# A minibinder against acyl carrier protein 1

The serine that carries the phosphopantetheine arm of acyl carrier protein 1 marks one end of the site targeted here. The binder was a 77-residue helical miniprotein.

Target sequence: MDNIEQRVKKIVAEQLGVAEADIKNESSFVNDLGADSLDTVELVMALEDEFGMEIPDEEAEKITTVQQAIDYARANVKA

Starting binder: MSLKKRLIVDVLRNLIERVRENAGDVEAVIDAIEEAERQVERILEELPPEPDDESLKRLLRLVIRAAIEYVEREHAQ

This is the structural model for those sequences.
């Protein structure tokens, strides 16, 4: 297991107030984990901060599941 | 992360907190949005231009849209 998946799940758990064990890669932030609109934008900011990356508005709208966040981070992490 | 990005993200996190605290008071939400817009604009003007300035402006717009949706959802039950 690489450390990006684990780092994403930790951020999601912290931001949404859910246990890491309850997070599946296919979990939807809104539908499965109970995120509201403010939670989703806070999550985007936390992911950008953790991975040193920028997520354009159009890409942020597409990231609706944990797996999508993992995939984006793997493709875009800078250091 | 850059000082500029850190300052702007701090402004946006404060805006989110104020929206959550004041969702039943539309005037307070509007005031919070306007203040965040002014603070972000000042930061962008006072610090040197950077390639990610446009992404930070888009992030501000994303937060504002999320705030509006949050307030609308609270009133729609």
């Amino acid at each position: 297991m690489d450390n990006i998946e684990q780092r994403v799940k930790k951020i999601v758990a912290e931001q949404l107030g859910v246990a890491e064990a309850d997070i599946k890669n296919e979990s939807s932030f809104v539908n499965d984990l109970g995120a509201d609109s403010l939670d989703t934008v806070e999550l985007v900011m936390a992911l950008e901060d953790e991975f040193g990356m920028e997520i354009p508005d159009e890409e942020a709208e597409k990231i609706t599941t944990v797996q999508q966040a993992i995939d984006y981070a793997r493709a875009n992490v800078k250091a | 992360m850059s000082l500029k990005k850190r300052l702007i993200v701090d402004v946006l996190r404060n805006l989110i907190e104020r929206v959550r605290e004041n969702a039943g008071d539309v005037e307070a939400v509007i005031d919070a949005i306007e203040e965040a817009e002014r603070q972000v604009e000042r930061i962008l003007e006072e610090l040197p231009p950077e390639p990610d300035d446009e992404s930070l402006k888009r992030l501000l717009r994303l937060v504002i849209r999320a705030a509006i949706e949050y307030v609308e959802r609270e009133h729609a039950q």

That serine, Ser37, begins a target helix on which hydrophobic Leu38, Val41, Val44 and Met45 lie among acidic residues. The binder faced it with helices 1 and 3. All structures were computer models, and effects on binding were predicted from them rather than measured.

Each design was made from and compared with the best so far, called the reference. Substitutions, all in the binder, were carried forward only where stated.

## 1. Leu62Phe

Leu62, on helix 3, rested against the target's Val41. With phenylalanine there, predicted binding was essentially unchanged. The ring also reached the target's Val44, Asp57 and Ala60, but wider contact alone brought no benefit.

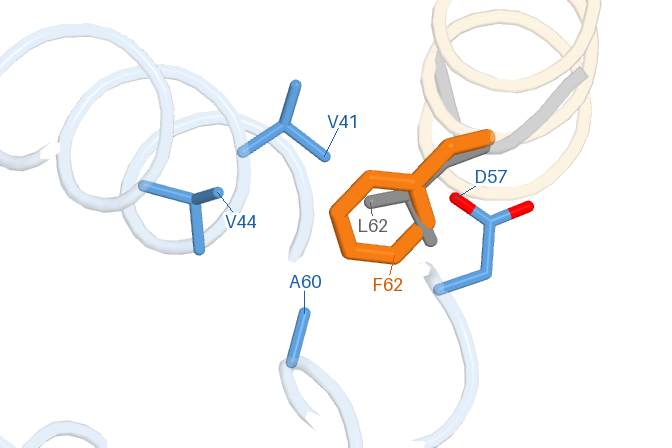
Leu62Phe, with the old side chain gray, the new one orange and target residues Val41, Val44, Asp57 and Ala60 blue. These views use one predicted model apiece and draw its polar contacts as dashes; only those that persist from model to model count as bonds in the text.

## 2. Ala66Thr/Ala67Leu

On helix 3, Ala66 touched the target's Val41 and Ser37, with a backbone hydrogen bond to the serine, while Ala67 grazed Leu38. The modelled interface deteriorated. Leu67 met Leu38, but the hydrogen bond disappeared, as did packing by binder residues Val19, Leu62 and Val63. The added bulk may have pushed the helices off the target.

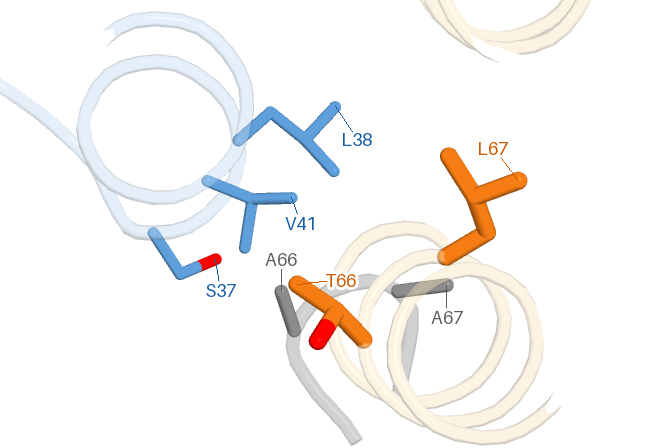
Ala66Thr/Ala67Leu beside target Ser37, Leu38 and Val41.

## 3. Arg20Glu/Leu59Phe

Arg20, on helix 1, lay against the target's Leu38 and formed salt bridges with Asp36, Asp39 and Glu42; Leu59, on helix 3, touched Met45. Predicted binding was far weaker, and no reliable binding geometry emerged. Glutamate was probably repelled by the acidic cluster, although phenylalanine may also have contributed.

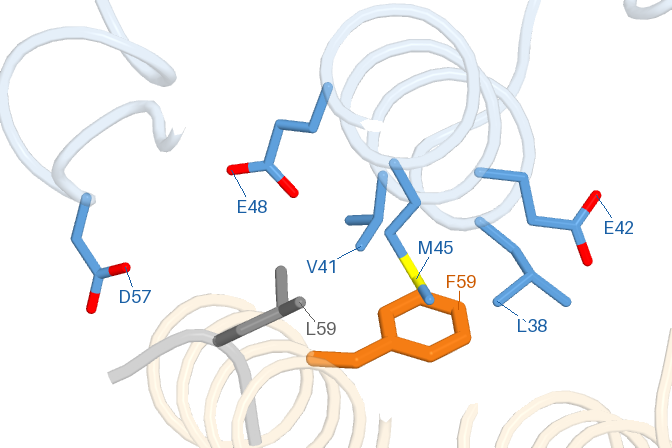
Leu59Phe among target residues including Val41, Met45 and Glu48.

## 4. Arg20Met

This substitution alone removed the charge facing the target's Asp36, Asp39 and Glu42. It was predicted to weaken binding greatly, and the binder could not be placed with confidence. Methionine keeps a long hydrophobic chain, so the missing polar interactions were the likely cause.

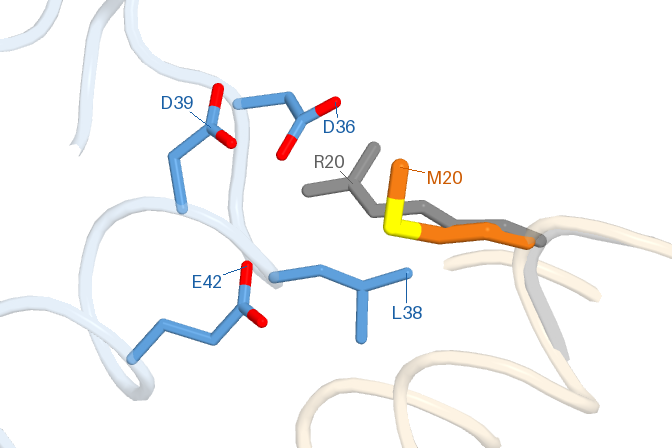
Arg20Met laid onto the reference pose, near target Asp36, Leu38, Asp39 and Glu42.

## 5. Ile16Val/Ala66Ile

Ile16, on helix 1, covered the target's Leu38, Val41 and Glu42, while Ala66 sat against Ser37 and Val41. Predicted binding was weaker and the arrangement uncertain. Reduced packing at position 16 or crowding at 66 could each have been responsible.

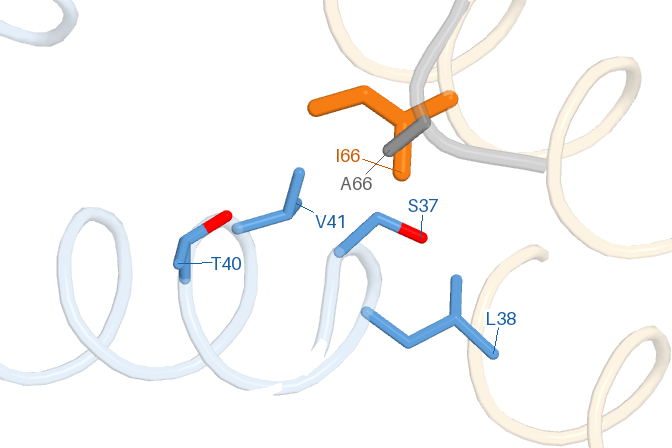
Ala66Ile beside target Ser37, Leu38, Thr40 and Val41.

## 6. Leu59Glu/Ala67Gln

Leu59 contacted the target's Met45, and Ala67 scarcely reached Leu38. The modelled interface deteriorated sharply, leaving no dependable pose. Burying a negative charge beside the target's Met45 and Glu48 was a plausible cause, though it was not tested alone.

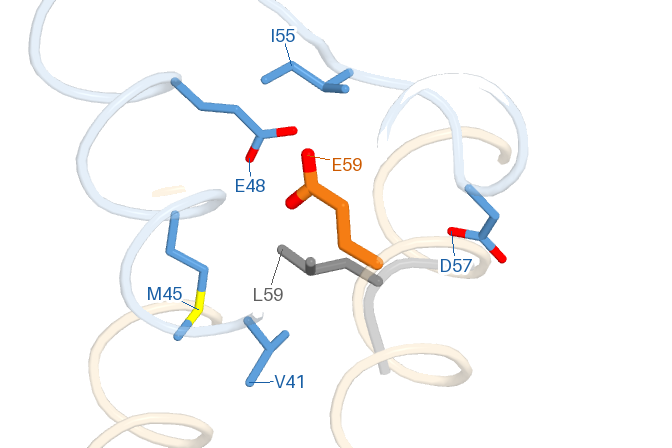
Leu59Glu laid onto the reference pose, near target Met45, Glu48 and Asp57.

## 7. Arg13Met/Val63Met

Arg13, on helix 1, brushed the target's Met45 and Ala46; Val63, on helix 3, touched Val41. The pair made little difference to predicted binding. Met13 settled against Glu42 and Met45, and Met63 stayed on Val41. The binder's Val9 gained contact with Met45 while its Ala66 lost Val41, so gains and losses may have cancelled.

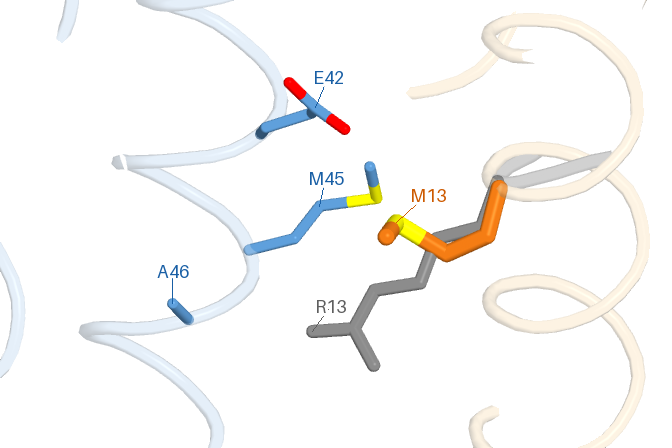
Arg13Met beside target Glu42, Met45 and Ala46.

## 8. Leu62Met/Val63Ala

Both original side chains leaned on the target's Val41. The modelled interface improved, and this design became the reference. Met62 stretched across Val41, Val44, Asp57 and Ala60, while Ala63 hardly met Val41. Elsewhere, the binder's Val9 gained contact with Met45, and its Ala66 with Leu38. The binder also lost the Arg20 salt bridge to Glu42, the Ser55 hydrogen bond to Glu54 and the packing of Leu59 against Met45. A flexible chain beside a smaller neighbour may have let the helices seat better, but neither substitution could be credited separately.

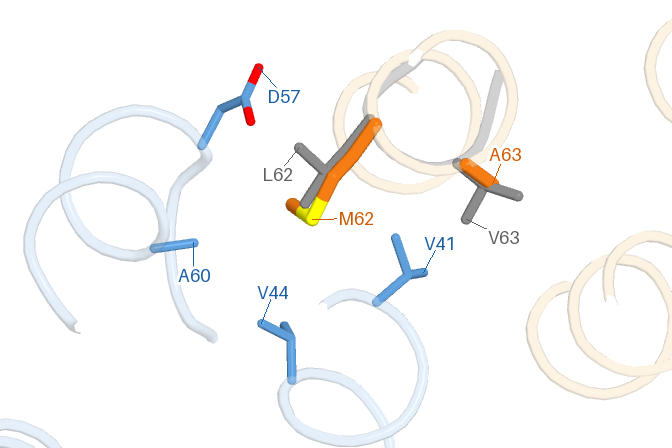
Leu62Met/Val63Ala against target Val41, Val44, Asp57 and Ala60.

## 9. Asp52Glu

Asp52, early in helix 3, touched the target's similarly charged Glu54. Predicted binding was stronger with glutamate, which joined the reference. Glu52 remained near Glu54 but no longer pressed against it. The longer chain possibly eased an unfavorable approach.

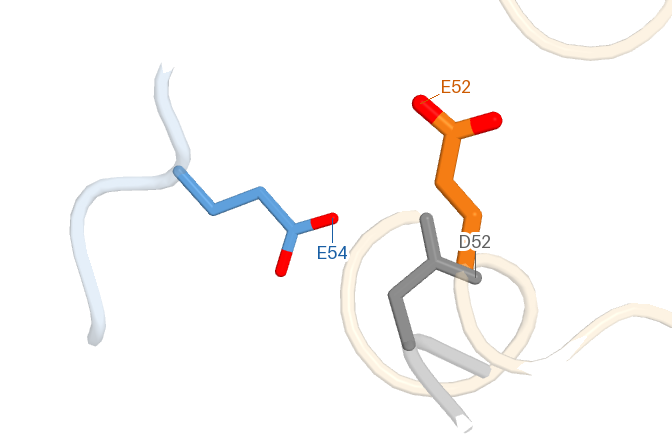
Asp52Glu beside target Glu54.

## 10. Leu59Phe/Glu69Asp

Leu59 now only skimmed the target's Val44, Met45 and Glu48, and Glu69, also on helix 3, skimmed Ser37. Together, the substitutions were predicted to weaken binding severely. Phe59 packed against Val44, Met45 and Glu48, the binder's Met62 lost Val44, and Asp69 remained marginal. The ring may have displaced methionine, though its effect was not isolated.

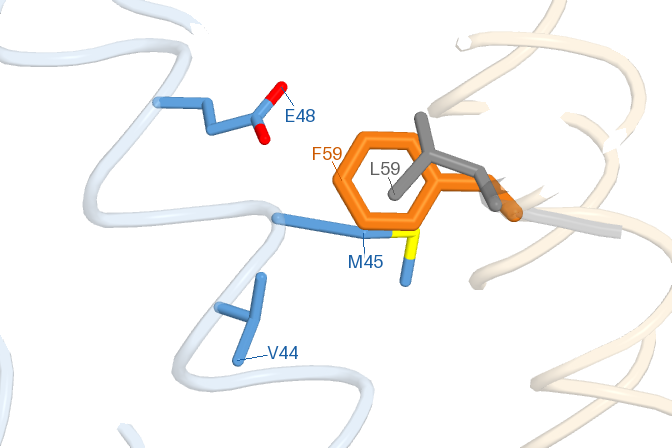
Leu59Phe beside target Val44, Met45 and Glu48.

## 11. Arg20Tyr/Ser55Ala

Arg20 formed salt bridges with the target's Asp36 and Asp39 and touched Leu38; Ser55, on helix 3, touched Glu54. The modelled interface deteriorated. Tyr20 hydrogen-bonded to the same aspartates and kept Leu38, while Ala55 kept Glu54. Neutral hydrogen bonds probably replaced the salt bridges only in part, although alanine could have shared the cost.

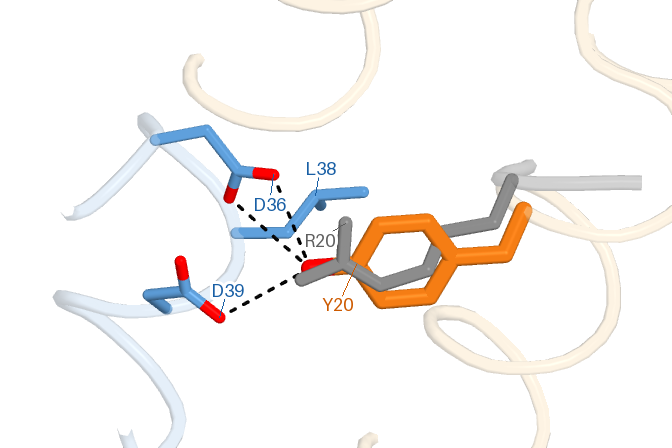
Arg20Tyr beside target Asp36, Leu38 and Asp39.

## 12. Arg20Tyr/Met62Leu

Arg20 paired with the target's Asp36 and Asp39, and Met62 lay against Val44 and Asp57. Predicted binding was much weaker, with no trustworthy pose. The larger loss than in design 11 suggested that leucine suited this background less well than methionine, although the two designs also differed at position 55.

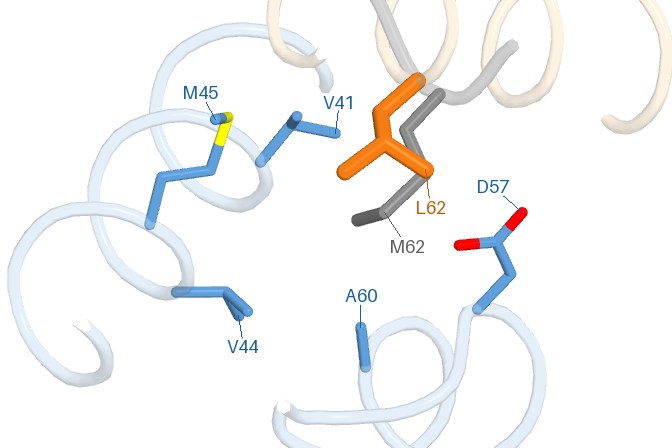
Met62Leu among target Val41, Val44, Met45, Asp57 and Ala60.

## 13. Arg20Glu/Arg65Thr

Arg20 engaged the target's Asp36 and Asp39, whereas Arg65, on helix 3, made only glancing contact with Asp57. The modelled interface deteriorated badly, and the binder's placement was unresolved. As in design 3, charge reversal at position 20 was the likeliest explanation, though it again came with another substitution.

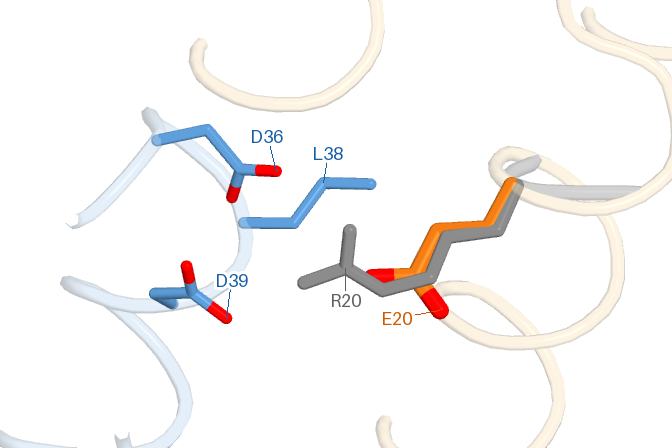
Arg20Glu laid onto the reference pose, near target Asp36, Leu38 and Asp39.

## 14. Val9Lys

Val9, on helix 1, rested on the target's Met45. Lysine was predicted to weaken binding. It kept that contact and formed salt bridges with Glu48 and Asp49, while the binder's Lys5 switched from Glu48 to Glu54 and its Arg13 and Arg20 gained bridges. Competition with Lys5, or the cost of stripping water from a charge beside Met45, may have outweighed the new pairings.

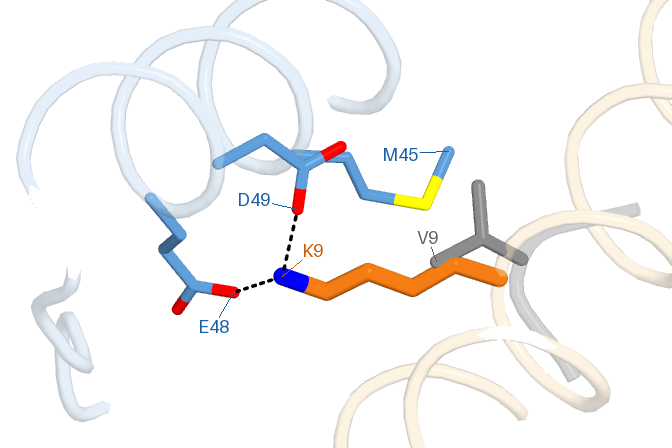
Val9Lys beside target Met45, Glu48 and Asp49.

## 15. Arg13Glu

Arg13 lightly touched the target's Glu42 and Met45. Reversing its charge left predicted binding about the same. Glu13 merely grazed Met45, suggesting a position peripheral enough to tolerate either charge.

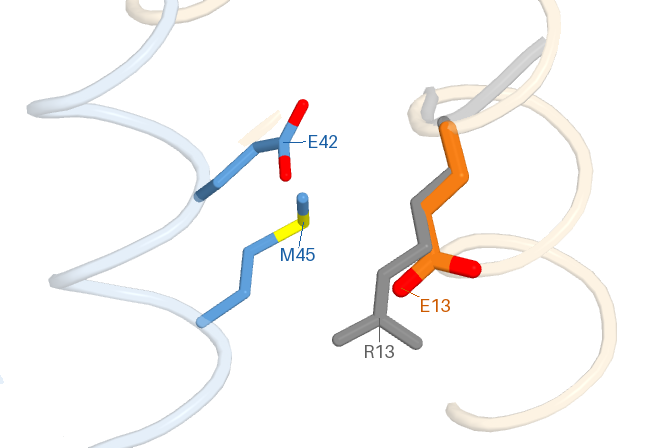
Arg13Glu near target Glu42 and Met45.

## 16. Tyr70Trp

Tyr70, on helix 3, lay over the target's Asp36 and Leu38, with a backbone hydrogen bond to Ser37. Predicted binding was weaker with tryptophan. Trp70 retained those interactions and added a hydrogen bond to Asp36, so the contacts did not explain the loss.

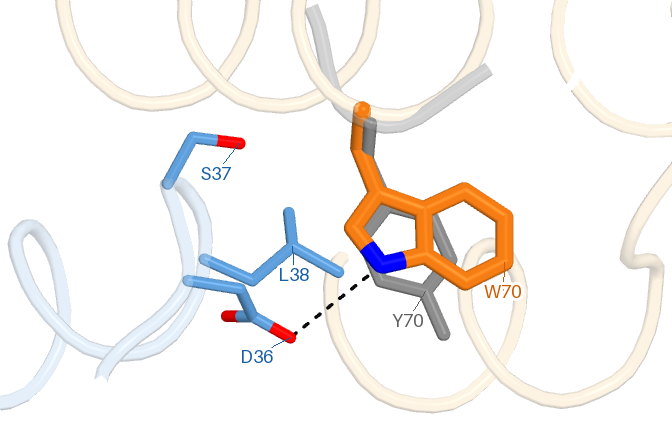
Tyr70Trp beside target Asp36, Ser37 and Leu38.

## 17. Glu50Ser/Arg58Ser

Glu50, in a binder loop, had no consistent target contact; Arg58, on helix 3, brushed the target's Pro56 and Asp57. The modelled interface improved, and both substitutions entered the reference. Ser58 hydrogen-bonded to the backbone of Asp57, the binder's Arg61 gained a salt bridge to that residue, and Ser50 stayed clear. The small serine may have made room for Arg61, while removing Glu50 may have reduced long-range repulsion from the acidic target.

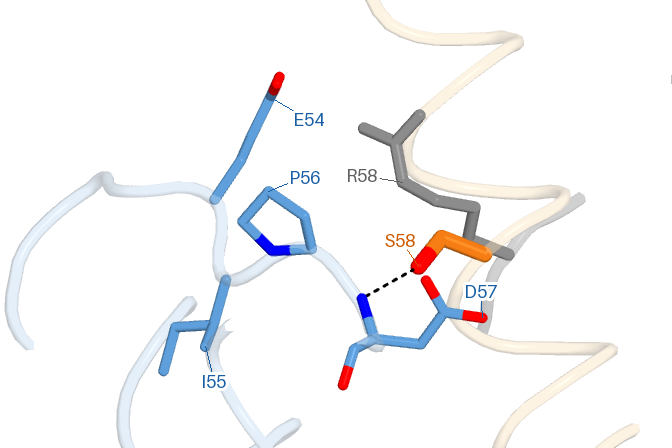
Arg58Ser beside target Glu54, Ile55, Pro56 and Asp57.

## 18. Val9Lys

In the updated reference, Val9 still contacted the target's Met45. Predicted binding was again weaker with lysine. Lys9 bridged to Glu48 and Asp49, the binder's Lys5 lost Glu48, and its Arg13 traded Glu42 for Asp49. The repetition supported the idea that lysine here disturbed existing charge pairs.

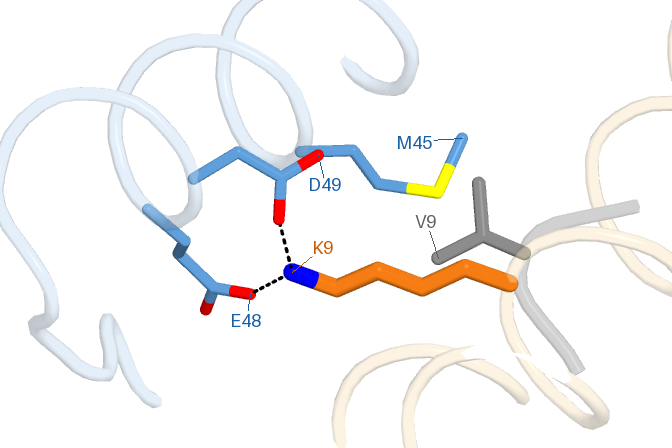
Val9Lys near target Met45, Glu48 and Asp49.

## 19. Glu21Arg

Glu21, on helix 1, made no lasting contact with the target. The modelled interface was neither better nor worse with arginine, presumably because Arg21 also found no partner there.

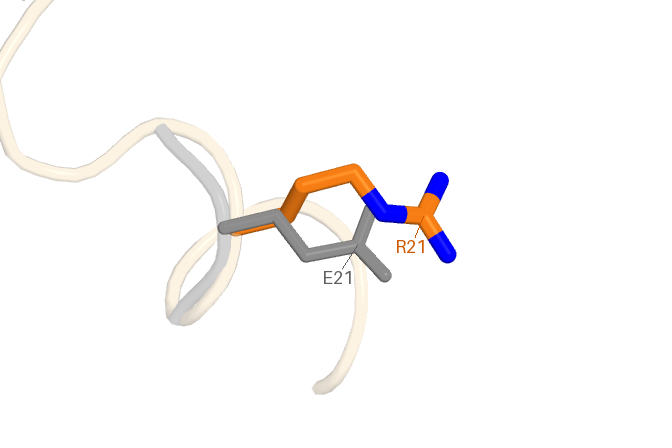
Glu21Arg, with no target residue close enough to draw.

## The final binder and what the predictions favored

Design 17 was the best overall, carrying Glu50Ser/Asp52Glu/Arg58Ser/Leu62Met/Val63Ala. Its predicted binding was far stronger than that of the starting binder, and its interface was modelled with confidence.

Final binder: MSLKKRLIVDVLRNLIERVRENAGDVEAVIDAIEEAERQVERILEELPPSPEDESLKSLLRMAIRAAIEYVEREHAQ

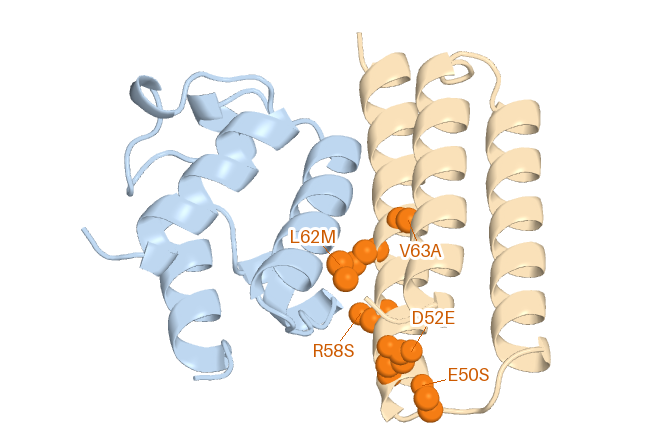
The final complex, with the target pale blue, the binder pale orange and side chains that differ from the start as orange spheres.

Most clearly, the predictions favored arginine at binder position 20, facing the target's Asp36 and Asp39; every design that replaced it fared worse. Hydrophobic Val9, Leu12, Ile16 and Val19 covered the target's Leu38, Val41 and Met45, with the binder's Lys5 paired to Glu48 alongside. On helix 3, the models preferred flexible Met62 beside small Ala63, and Ala66 with Tyr70 around the target's Ser37. Near the target's Asp57 and Glu61, the favored arrangement was a small polar Ser58, introduced together with Ser50, and positive Arg61 and Arg65. Glutamate was preferred to aspartate at 52.

The predictions argued against lysine at binder position 9 and tryptophan at 70. Paired substitutions also cautioned against phenylalanine or glutamate at 59 and added bulk at 66 and 67. Positions 13 and 21 tolerated either charge, so even on this acidic target, positive charge was favored only in particular places.